ParE from Parapedobacter is a plasmid stabilization system protein, from a family known as the toxins of bacterial toxin–antitoxin pairs. The site considered here was a largely helical surface rich in lysine and arginine, together with neighbouring loops.

The target sequence: MSLEIHYTPKAKKSLQFLHAFITEKFGKRPADKFIREAEKTILLLKEQPYLFKKSELGEHIRLGLISRYTSFLYEVTNTRIILHFFWDNRQEPFYD

The starting binder, an antibody Fv: VH: EVQLVESGGGLVQPKGSLKLSCAASGFTFSDFPMNWVRQAPGKGLEWVARIFPKYENYVTYYADSVKDRFTISRDDSQSMLYLQMNNLKTEDTAMYYCVRDYDEYWGQGTSVTVSS VL: DIQMTQSPASLSASVGETVTITCRASGNIDLDLAWFQQKQGKSPQLLVYNADSLADGVPSRFSGSGSGTQYSLKINSLQPEDFGSYYCQHDDEERWTFGGGTKLEIK

In silico complex, binder last:
């Protein structure tokens, strides 16, 4: 049974931010490739929701990989795959 | 503006050595993977080597044709890319291009001739 | 390792004609393909990336297409400045692979 994909507001914002970050730092080619790879991975999740391992951040939270640089957190419910947050490990750490 | 300027080419005998340099400017050199690509006279493009930045632990990759003879390296403090070529063969004769990853920026090339 | 087979190796065409150059990968490369133009005596220049995205400043008469293992570069209404050599390129995140090239000559 195929689950419905749901983006939280934070997931949408982080995805937009990542595209802008990669575009500004590395150019359009890697930024557009990131979006394409993200879409491919999310479609694969509809077929294999448990493909990626559980995260230490929560019992229902899983760590997904889009590429060698980019990752995301998601969870699987009975009816949905909920995408929570995307990030790139080349970003500077966020501090108060 | 991004600039890549190769130097160090020339005429060298077979089994000899040569070191190519590429001076980079106009961008944060330390952020980008860098490549060497070569083109023999009248022939197509051949990728030679790639080196990744510090955030990838400077990992390197080589074409099979040059593995164990060529060494790619970088000096991020000087914004310099290098190609050390050892045990040169006549088939290494080519124009050598310095290329920033994502393929948008190429240098003008430096010519290497290995005479038999 | 992925091999790229580019065809034709050479092509003669007149100004105003439409031409198509093809590139076949030995395995699925999932749109990770670029096209470069090289004019005689010059460095290559990027035309198309990610199979169908035009690089900045490239005229709209150029278009890329394809999926899986089969890709094409189409040039509509050839202009005198379009003659030169064309290369496809795949980046597998470790190595680059170029096609053998296509020399486009004026008829």
């Amino acid at each position: 049974m195929s689950l419905e994909i749901h983006y939280t507001p934070k997931a949408k914002k982080s995805l937009q931010f990542l595209h802008a970050f990669i575009t500004e730092k590395f150019g359009k080619r890697p930024a557009d490739k990131f979006i394409r790879e993200a879409e491919k991975t999310i479609l694969l999740l509809k077929e294999q929701p448990y493909l990626f391992k559980k995260s230490e951040l929560g019992e229902h939270i899983r760590l997904g990989l889009i590429s060698r640089y980019t990752s995301f957190l998601y969870e699987v419910t009975n009816t949905r795959i909920i995408l929570h947050f995307f990030w790139d490990n080349r970003q500077e750490p966020f501090y108060d | 503006e991004v600039q890549l300027v190769e130097s160090g080419g020339g005429l060298v005998q077979p089994k000899g050595s040569l070191k190519l340099s590429c001076a980079a400017s106009g961008f944060t050199f330390s952020d980008f993977p860098m490549n060497w690509v070569r083109q023999a006279p009248g022939k197509g493009l051949e990728w030679v080597a790639r080196i990744f930045p510090k955030y990838e632990n400077y990992v390197t990759y080589y074409a099979d044709s040059v593995k164990d003879r060529f060494t790619i390296s970088r000096d991020d403090s000087q914004s310099m890319l290098y190609l050390q070529m050892n045990n040169l063969k006549t088939e290494d004769t080519a124009m050598y291009y310095c290329v920033r990853d994502y393929d948008e920026y190429w240098g003008q090339g430096t010519s290497v001739t290995v005479s038999s | 390792d992925i091999q790229m087979t580019q065809s034709p190796a050479s092509l003669s065409a007149s100004v105003g004609e439409t031409v198509t150059i093809t590139c076949r990968a030995s395995g699925n490369i999932d749109l990770d393909l670029a096209w470069f133009q090289q004019k005689q005596g010059k460095s290559p220049q990027l035309l198309v990336y990610n199979a169908d995205s035009l690089a900045d400043g490239v005229p709209s008469r150029f278009s890329g297409s394809g999926s899986g293992t089969q890709y094409s570069l189409k040039i509509n209404s050839l202009q005198p400045e379009d003659f030169g050599s064309y290369y496809c390129q795949h980046d597998d995140e470790e190595r680059w692979t170029f096609g053998g090239g296509t020399k486009l000559e004026i008829k």

All structures and effects on binding described here were computed, not measured. H: and L: mark the antibody's heavy and light chains, residues without a prefix belong to the target, and numbering runs sequentially along each chain. The site spanned Lys25 to Lys40 and took in the loop residues Arg68, Tyr69 and Arg90.

Trial 1 made the framework substitution L:Tyr49→His in the starting design. The tyrosine had rested against Lys28, Arg29 and Asp32, hydrogen bonding to the aspartate. The change was predicted to stabilize the complex, and this design became the running best. Histidine kept the Lys28 and Arg29 contacts but let go of Asp32, while L:Asp32 no longer sat near Glu37. Easing that repulsion between two acids may have outweighed the lost bond.

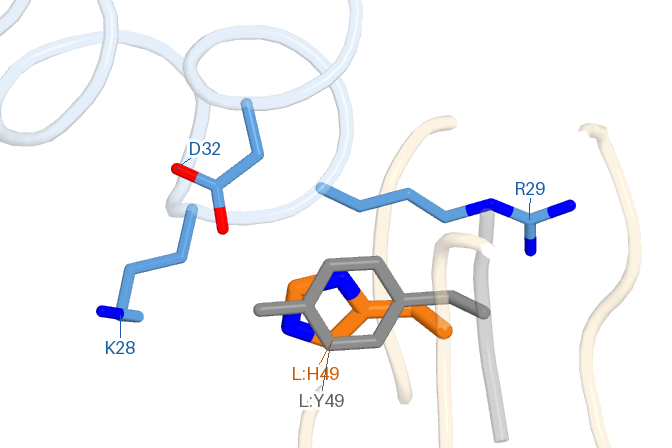
L:Tyr49→His beside Lys28, Arg29 and Asp32, with the old side chain gray, the new one orange and target residues blue. In every panel, a dashed line is a polar contact in that particular model; the text goes by what most predictions agree on, which may be fewer bonds.

Trial 2 tested L:Asn50→Trp in CDR-L2, where asparagine hydrogen bonded to Arg36 and the backbone of Arg29. It was predicted to destabilize the complex greatly. Tryptophan lay against Lys33 and Arg36 but made neither bond, and several CDR-L1 contacts vanished. Despite new polar contacts elsewhere, the large ring probably fitted poorly here.

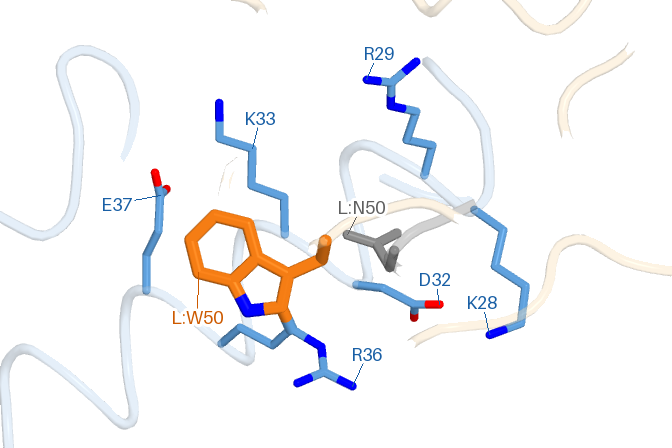
L:Asn50→Trp with Arg29, Lys33, Arg36 and their neighbours.

Trial 3 combined H:Phe32→Met, H:Glu56→Ile and L:Asn50→Asp. The phenylalanine had touched Phe26, the glutamate had paired with Arg68 and hydrogen bonded to Tyr69, and the asparagine had linked Arg29 and Arg36. Together they were predicted to destabilize the complex severely. No reliable binding pose emerged, so the blame could not be divided.

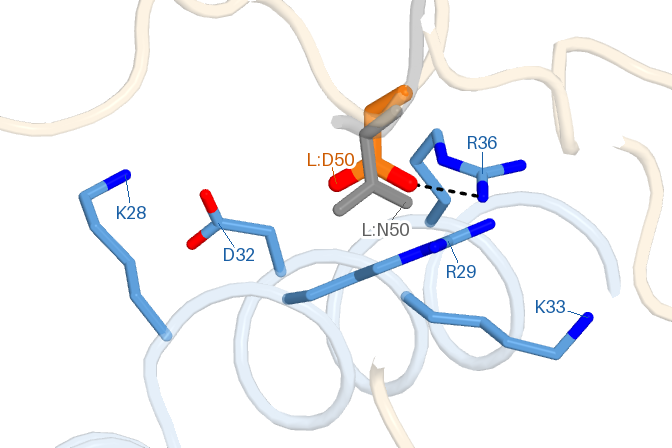
L:Asn50→Asp near Arg29, Asp32 and Arg36.

In trial 4, L:His49→Arg replaced the ring lying against Lys28 and Arg29. The prediction was a much less stable complex. Arginine touched the same residues but put a positive charge beside Lys28, a repulsion that likely outweighed the contacts H:Asp103 gained with Gly27 and Lys28.

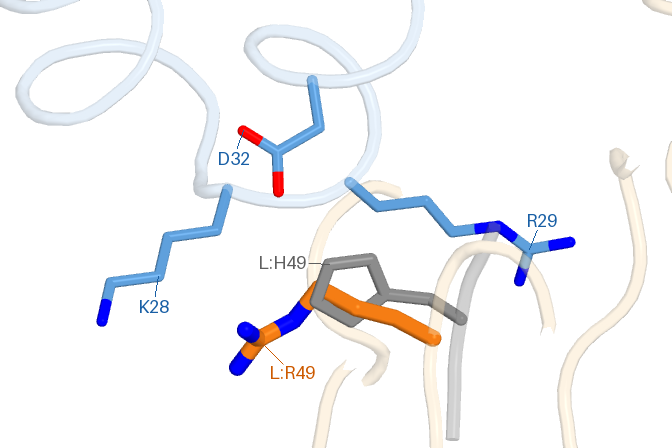
L:His49→Arg beside Lys28, Arg29 and Asp32.

Trial 5 introduced L:Asp32→Ile in CDR-L1, where aspartate formed salt bridges with Lys33 and Arg36. This was predicted to destabilize the complex strongly. Isoleucine still touched Lys33, but both bridges disappeared, as did hydrogen bonds to Arg36 from L:Asp30 and L:Asn50. The carboxylate seemed to organize a polar network that a hydrocarbon could not sustain.

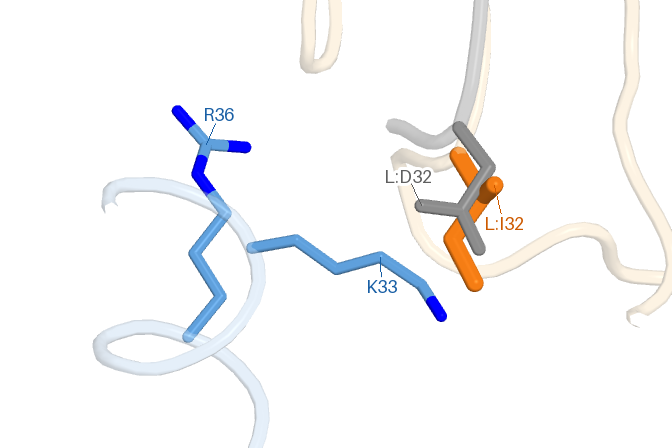
L:Asp32→Ile facing Lys33 and Arg36.

Trial 6 paired L:Asp30→Thr with L:Ser53→Thr. The aspartate had a salt bridge to Lys40 and a backbone hydrogen bond to Arg36, while the serine only grazed Asp32. A large destabilization was predicted. L:Thr30 kept the backbone bond and L:Thr53 remained marginal, leaving the lost Lys40 bridge as the likeliest cause, although neither substitution was tested alone.

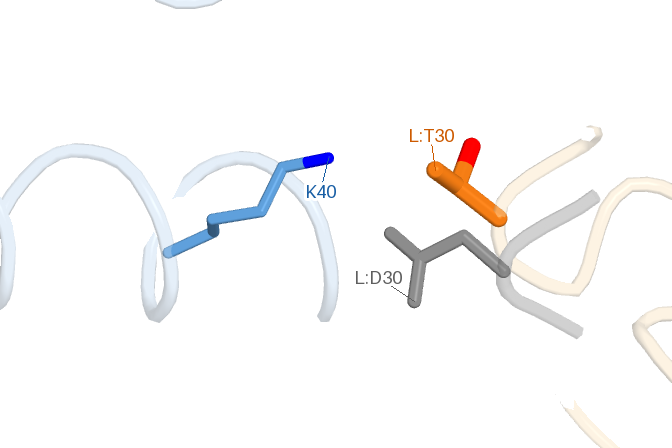
L:Asp30→Thr next to Lys40.

Trial 7 brought together L:Asp32→Tyr and L:Ser53→Asp, changing the partner of Lys33 and Arg36 and the serine bordering Asp32. The pair was predicted to destabilize the complex markedly, and the antibody could not be placed with confidence. Losing the salt bridges and setting an acid near the target's Asp32 could both have hurt.

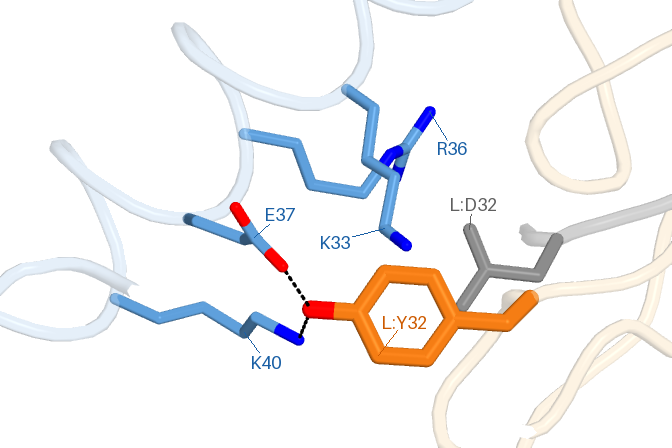
L:Asp32→Tyr with Lys33, Arg36, Glu37 and Lys40.

Trial 8 comprised H:Asp31→Asn, H:Tyr55→Phe and L:Asp32→Tyr. The original residues had, respectively, paired with Lys25, leaned on Tyr69 and Arg90, and bridged Lys33 and Arg36. The set was predicted to destabilize the complex greatly. There was no trustworthy pose to inspect, but removing two acids that faced positive charges was a plausible cause.

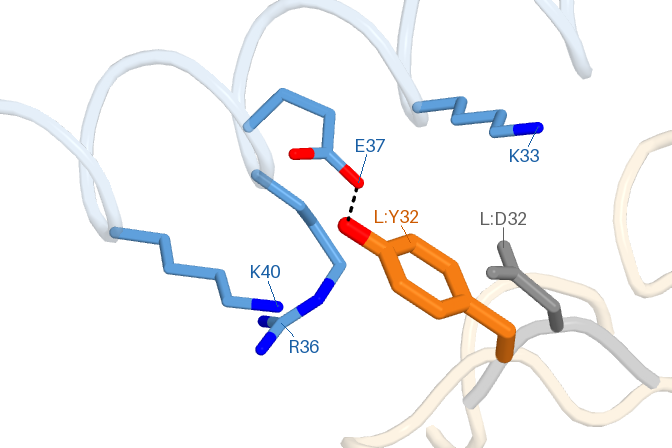
The L:Asp32→Tyr position among Lys33, Arg36, Glu37 and Lys40.

Trial 9 joined H:Tyr55→Phe with L:Ser53→Arg. The CDR-H2 tyrosine had lain against Tyr69 and Arg90, and the serine had scarcely reached Asp32. These substitutions were predicted to stabilize the complex, and both entered the running best. Phenylalanine kept the ring's contacts and added Asn89, while arginine formed a salt bridge with Asp32, one of the site's few acids. Either gain could have compensated for H:Glu56 losing its bridge to Arg68.

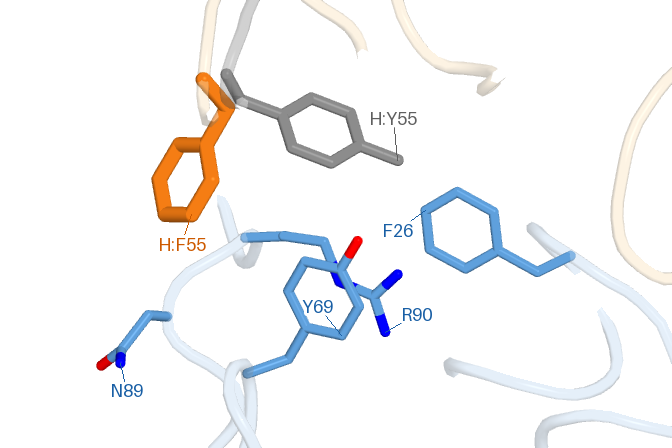
H:Tyr55→Phe with Phe26, Tyr69, Asn89 and Arg90.

In trial 10, L:Asp30→Asn and L:Asp32→Thr replaced the acids paired with Lys40, Lys33 and Arg36. They were predicted to destabilize the complex. Asparagine retained the backbone bond to Arg36 and threonine also hydrogen bonded to it, but the salt bridges were gone. Neutral polar groups appeared to be only partial stand-ins for charge.

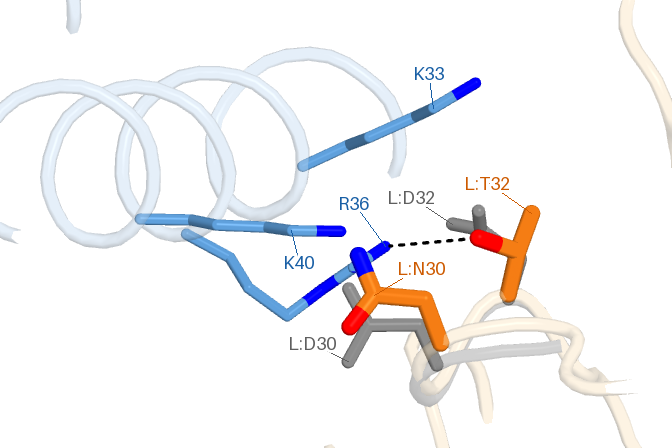
L:Asp30→Asn and L:Asp32→Thr opposite Lys33, Arg36 and Lys40.

Trial 11 tested H:Asp31→Trp with H:Asp103→Ile. The first aspartate had formed a salt bridge with Lys25, whereas the second, in CDR-H3, only brushed Phe26 in the running best. The complex was predicted to be far less stable, with no dependable pose. Hydrophobic side chains may have been poor replacements for acids so near a basic surface.

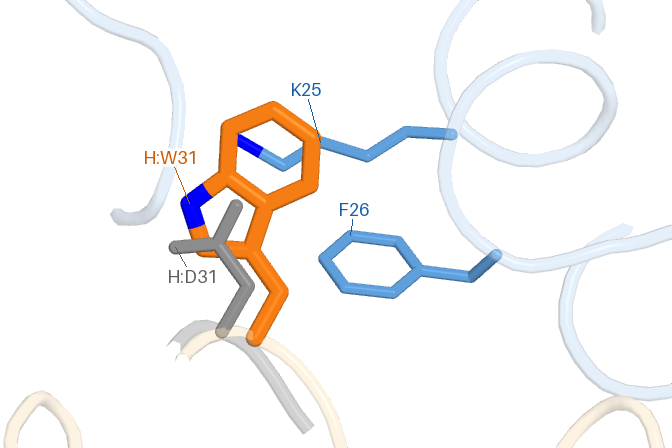
H:Asp31→Trp near Lys25 and Phe26, overlaid on the earlier design's pose.

Trial 12 made the single substitution L:Leu31→Glu, at a leucine resting on Arg36. It was predicted to leave stability about unchanged and was not kept. Glutamate found no lasting target contact, and L:Arg53 lost its bridge to Asp32. Adding negative charge without a partner apparently offered little.

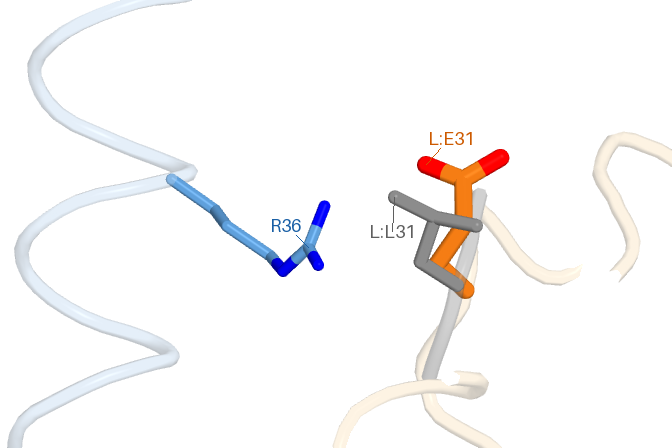
L:Leu31→Glu beside Arg36.

Trial 13 combined H:Phe52→Trp, H:Glu56→Asp and L:Leu31→Glu. The phenylalanine had skimmed Arg68 and Tyr69, the glutamate had touched and hydrogen bonded to Tyr69, and the leucine had contacted Arg36. Predicted stability hardly moved, so the running best stood. Tryptophan settled against Arg68, aspartate held Tyr69 while restoring the Arg68 bridge, and L:Glu31 touched Arg36. The contacts did not explain why these gains brought no benefit.

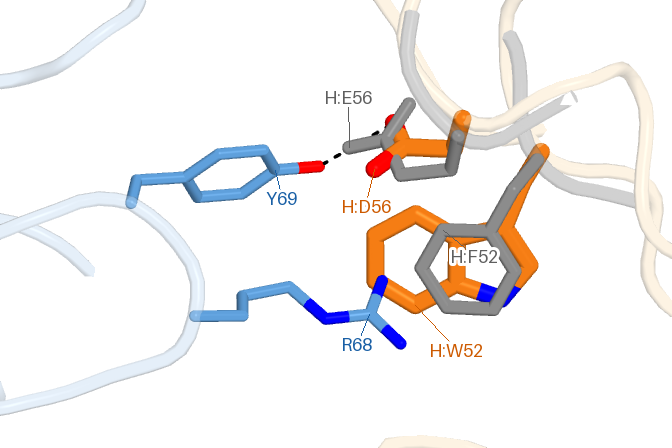
H:Glu56→Asp and H:Phe52→Trp with Arg68 and Tyr69.

Trial 14 paired L:Asp30→Ser with L:Asn50→Tyr. The aspartate had engaged Lys40 and Arg36, while the asparagine had touched Asp32 and bonded to Arg29 and Arg36. This combination was predicted to destabilize the complex sharply. Serine touched Lys40 without a salt bridge, and tyrosine traded the asparagine's hydrogen bonds for one to Glu37. Arg36 swapped its bridge with L:Asp32 for one with L:Asp52 and lay near the positive L:Arg53. Both substitutions may have disturbed this polar network.

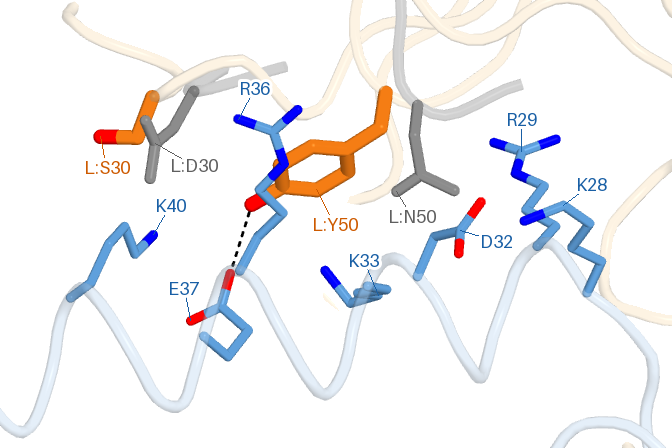
L:Asn50→Tyr and L:Asp30→Ser with Arg29, Lys33, Arg36, Glu37 and Lys40.

Trial 15 grouped H:Glu56→Asp, H:Glu104→Thr and L:Leu31→Glu. Beforehand, H:Glu56 had bonded to Tyr69, H:Glu104 had no persistent target contact, and L:Leu31 had rested on Arg36. The trio was predicted to stabilize the complex and was carried forward. H:Asp56 bridged to Arg68, H:Thr104 grazed Arg29, and L:Glu31 stayed against Arg36. Meanwhile H:Asp103 nestled against Gly27, Lys28 and Arg29, hydrogen bonding to the backbone of the latter two. Threonine may have helped its neighbour settle, but trial 13, the closest comparison, also differed at H:52 and so did not isolate the effect.

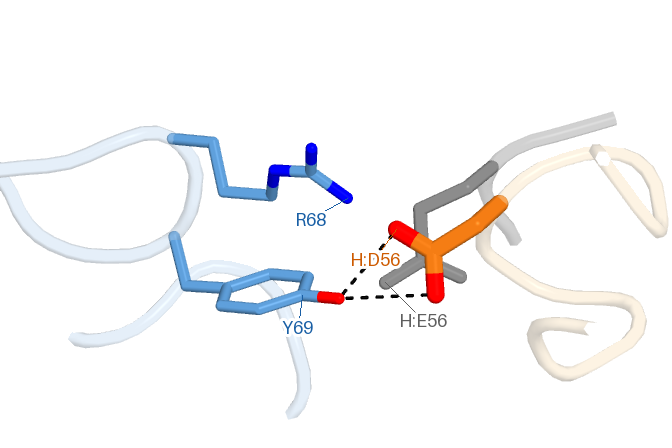
H:Glu56→Asp facing Arg68 and Tyr69.

Trial 16 made H:Asp56→Glu, H:Asp103→Ile and L:Glu31→Asp. The outgoing residues had contacted Arg68 and Tyr69, the stretch from Gly27 to Arg29, and Arg36, respectively. The changes were predicted to destabilize the complex greatly, and no credible pose was found. H:Ile103, shared with trial 11, was a reasonable suspect but was never tried alone.

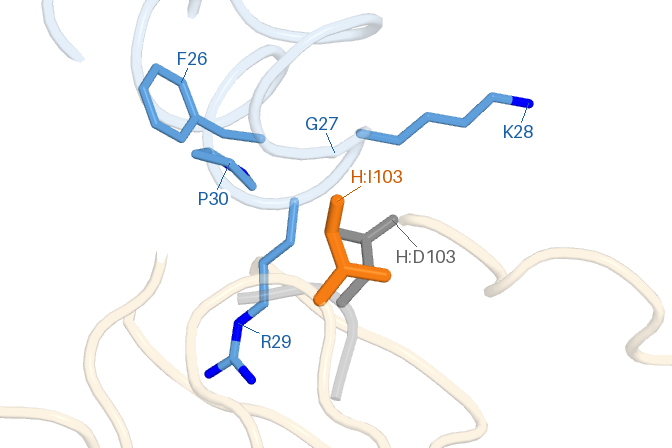
H:Asp103→Ile beside Phe26 through Pro30, overlaid on the earlier design's pose.

The best design overall came from trial 15 and carried H:Tyr55→Phe, H:Glu56→Asp, H:Glu104→Thr, L:Leu31→Glu, L:Tyr49→His and L:Ser53→Arg. It was predicted to form a far more stable complex than the start, with a confidently modelled interface.

Its sequence: VH: EVQLVESGGGLVQPKGSLKLSCAASGFTFSDFPMNWVRQAPGKGLEWVARIFPKFDNYVTYYADSVKDRFTISRDDSQSMLYLQMNNLKTEDTAMYYCVRDYDTYWGQGTSVTVSS VL: DIQMTQSPASLSASVGETVTITCRASGNIDEDLAWFQQKQGKSPQLLVHNADRLADGVPSRFSGSGSGTQYSLKINSLQPEDFGSYYCQHDDEERWTFGGGTKLEIK

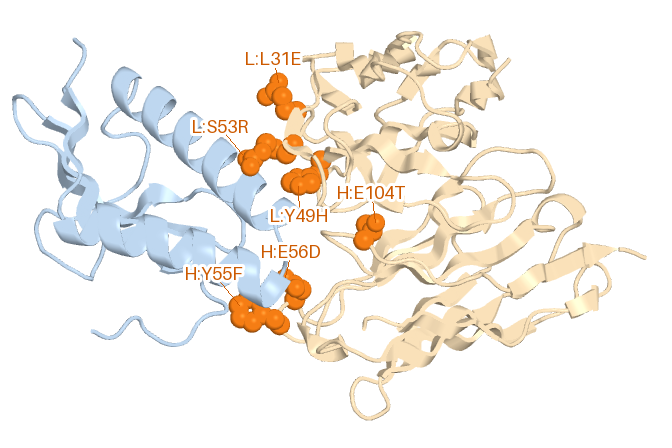
The whole final complex, with the target pale blue, the binder pale orange and side chains that differ from the start as orange spheres.

Against this target, the predictions favored acids placed directly opposite basic residues. The clearest case was L:Asp32 with Lys33 and Arg36. Combined substitutions also supported L:Asp30 at Lys40, H:Asp31 at Lys25, H:Asp56 at Arg68, and H:Asp103 along the backbone of Lys28 and Arg29. A small hydrogen-bonding asparagine suited L:50, and histidine suited L:49. Phenylalanine at H:55, against Tyr69 and Arg90, was favored together with arginine at L:53, opposite Asp32, while the aromatic H:Phe32 and H:Tyr102 covered Phe26. The predictions argued against bulky rings at L:50, arginine beside Lys28, and trading the interface aspartates for neutral or hydrophobic side chains.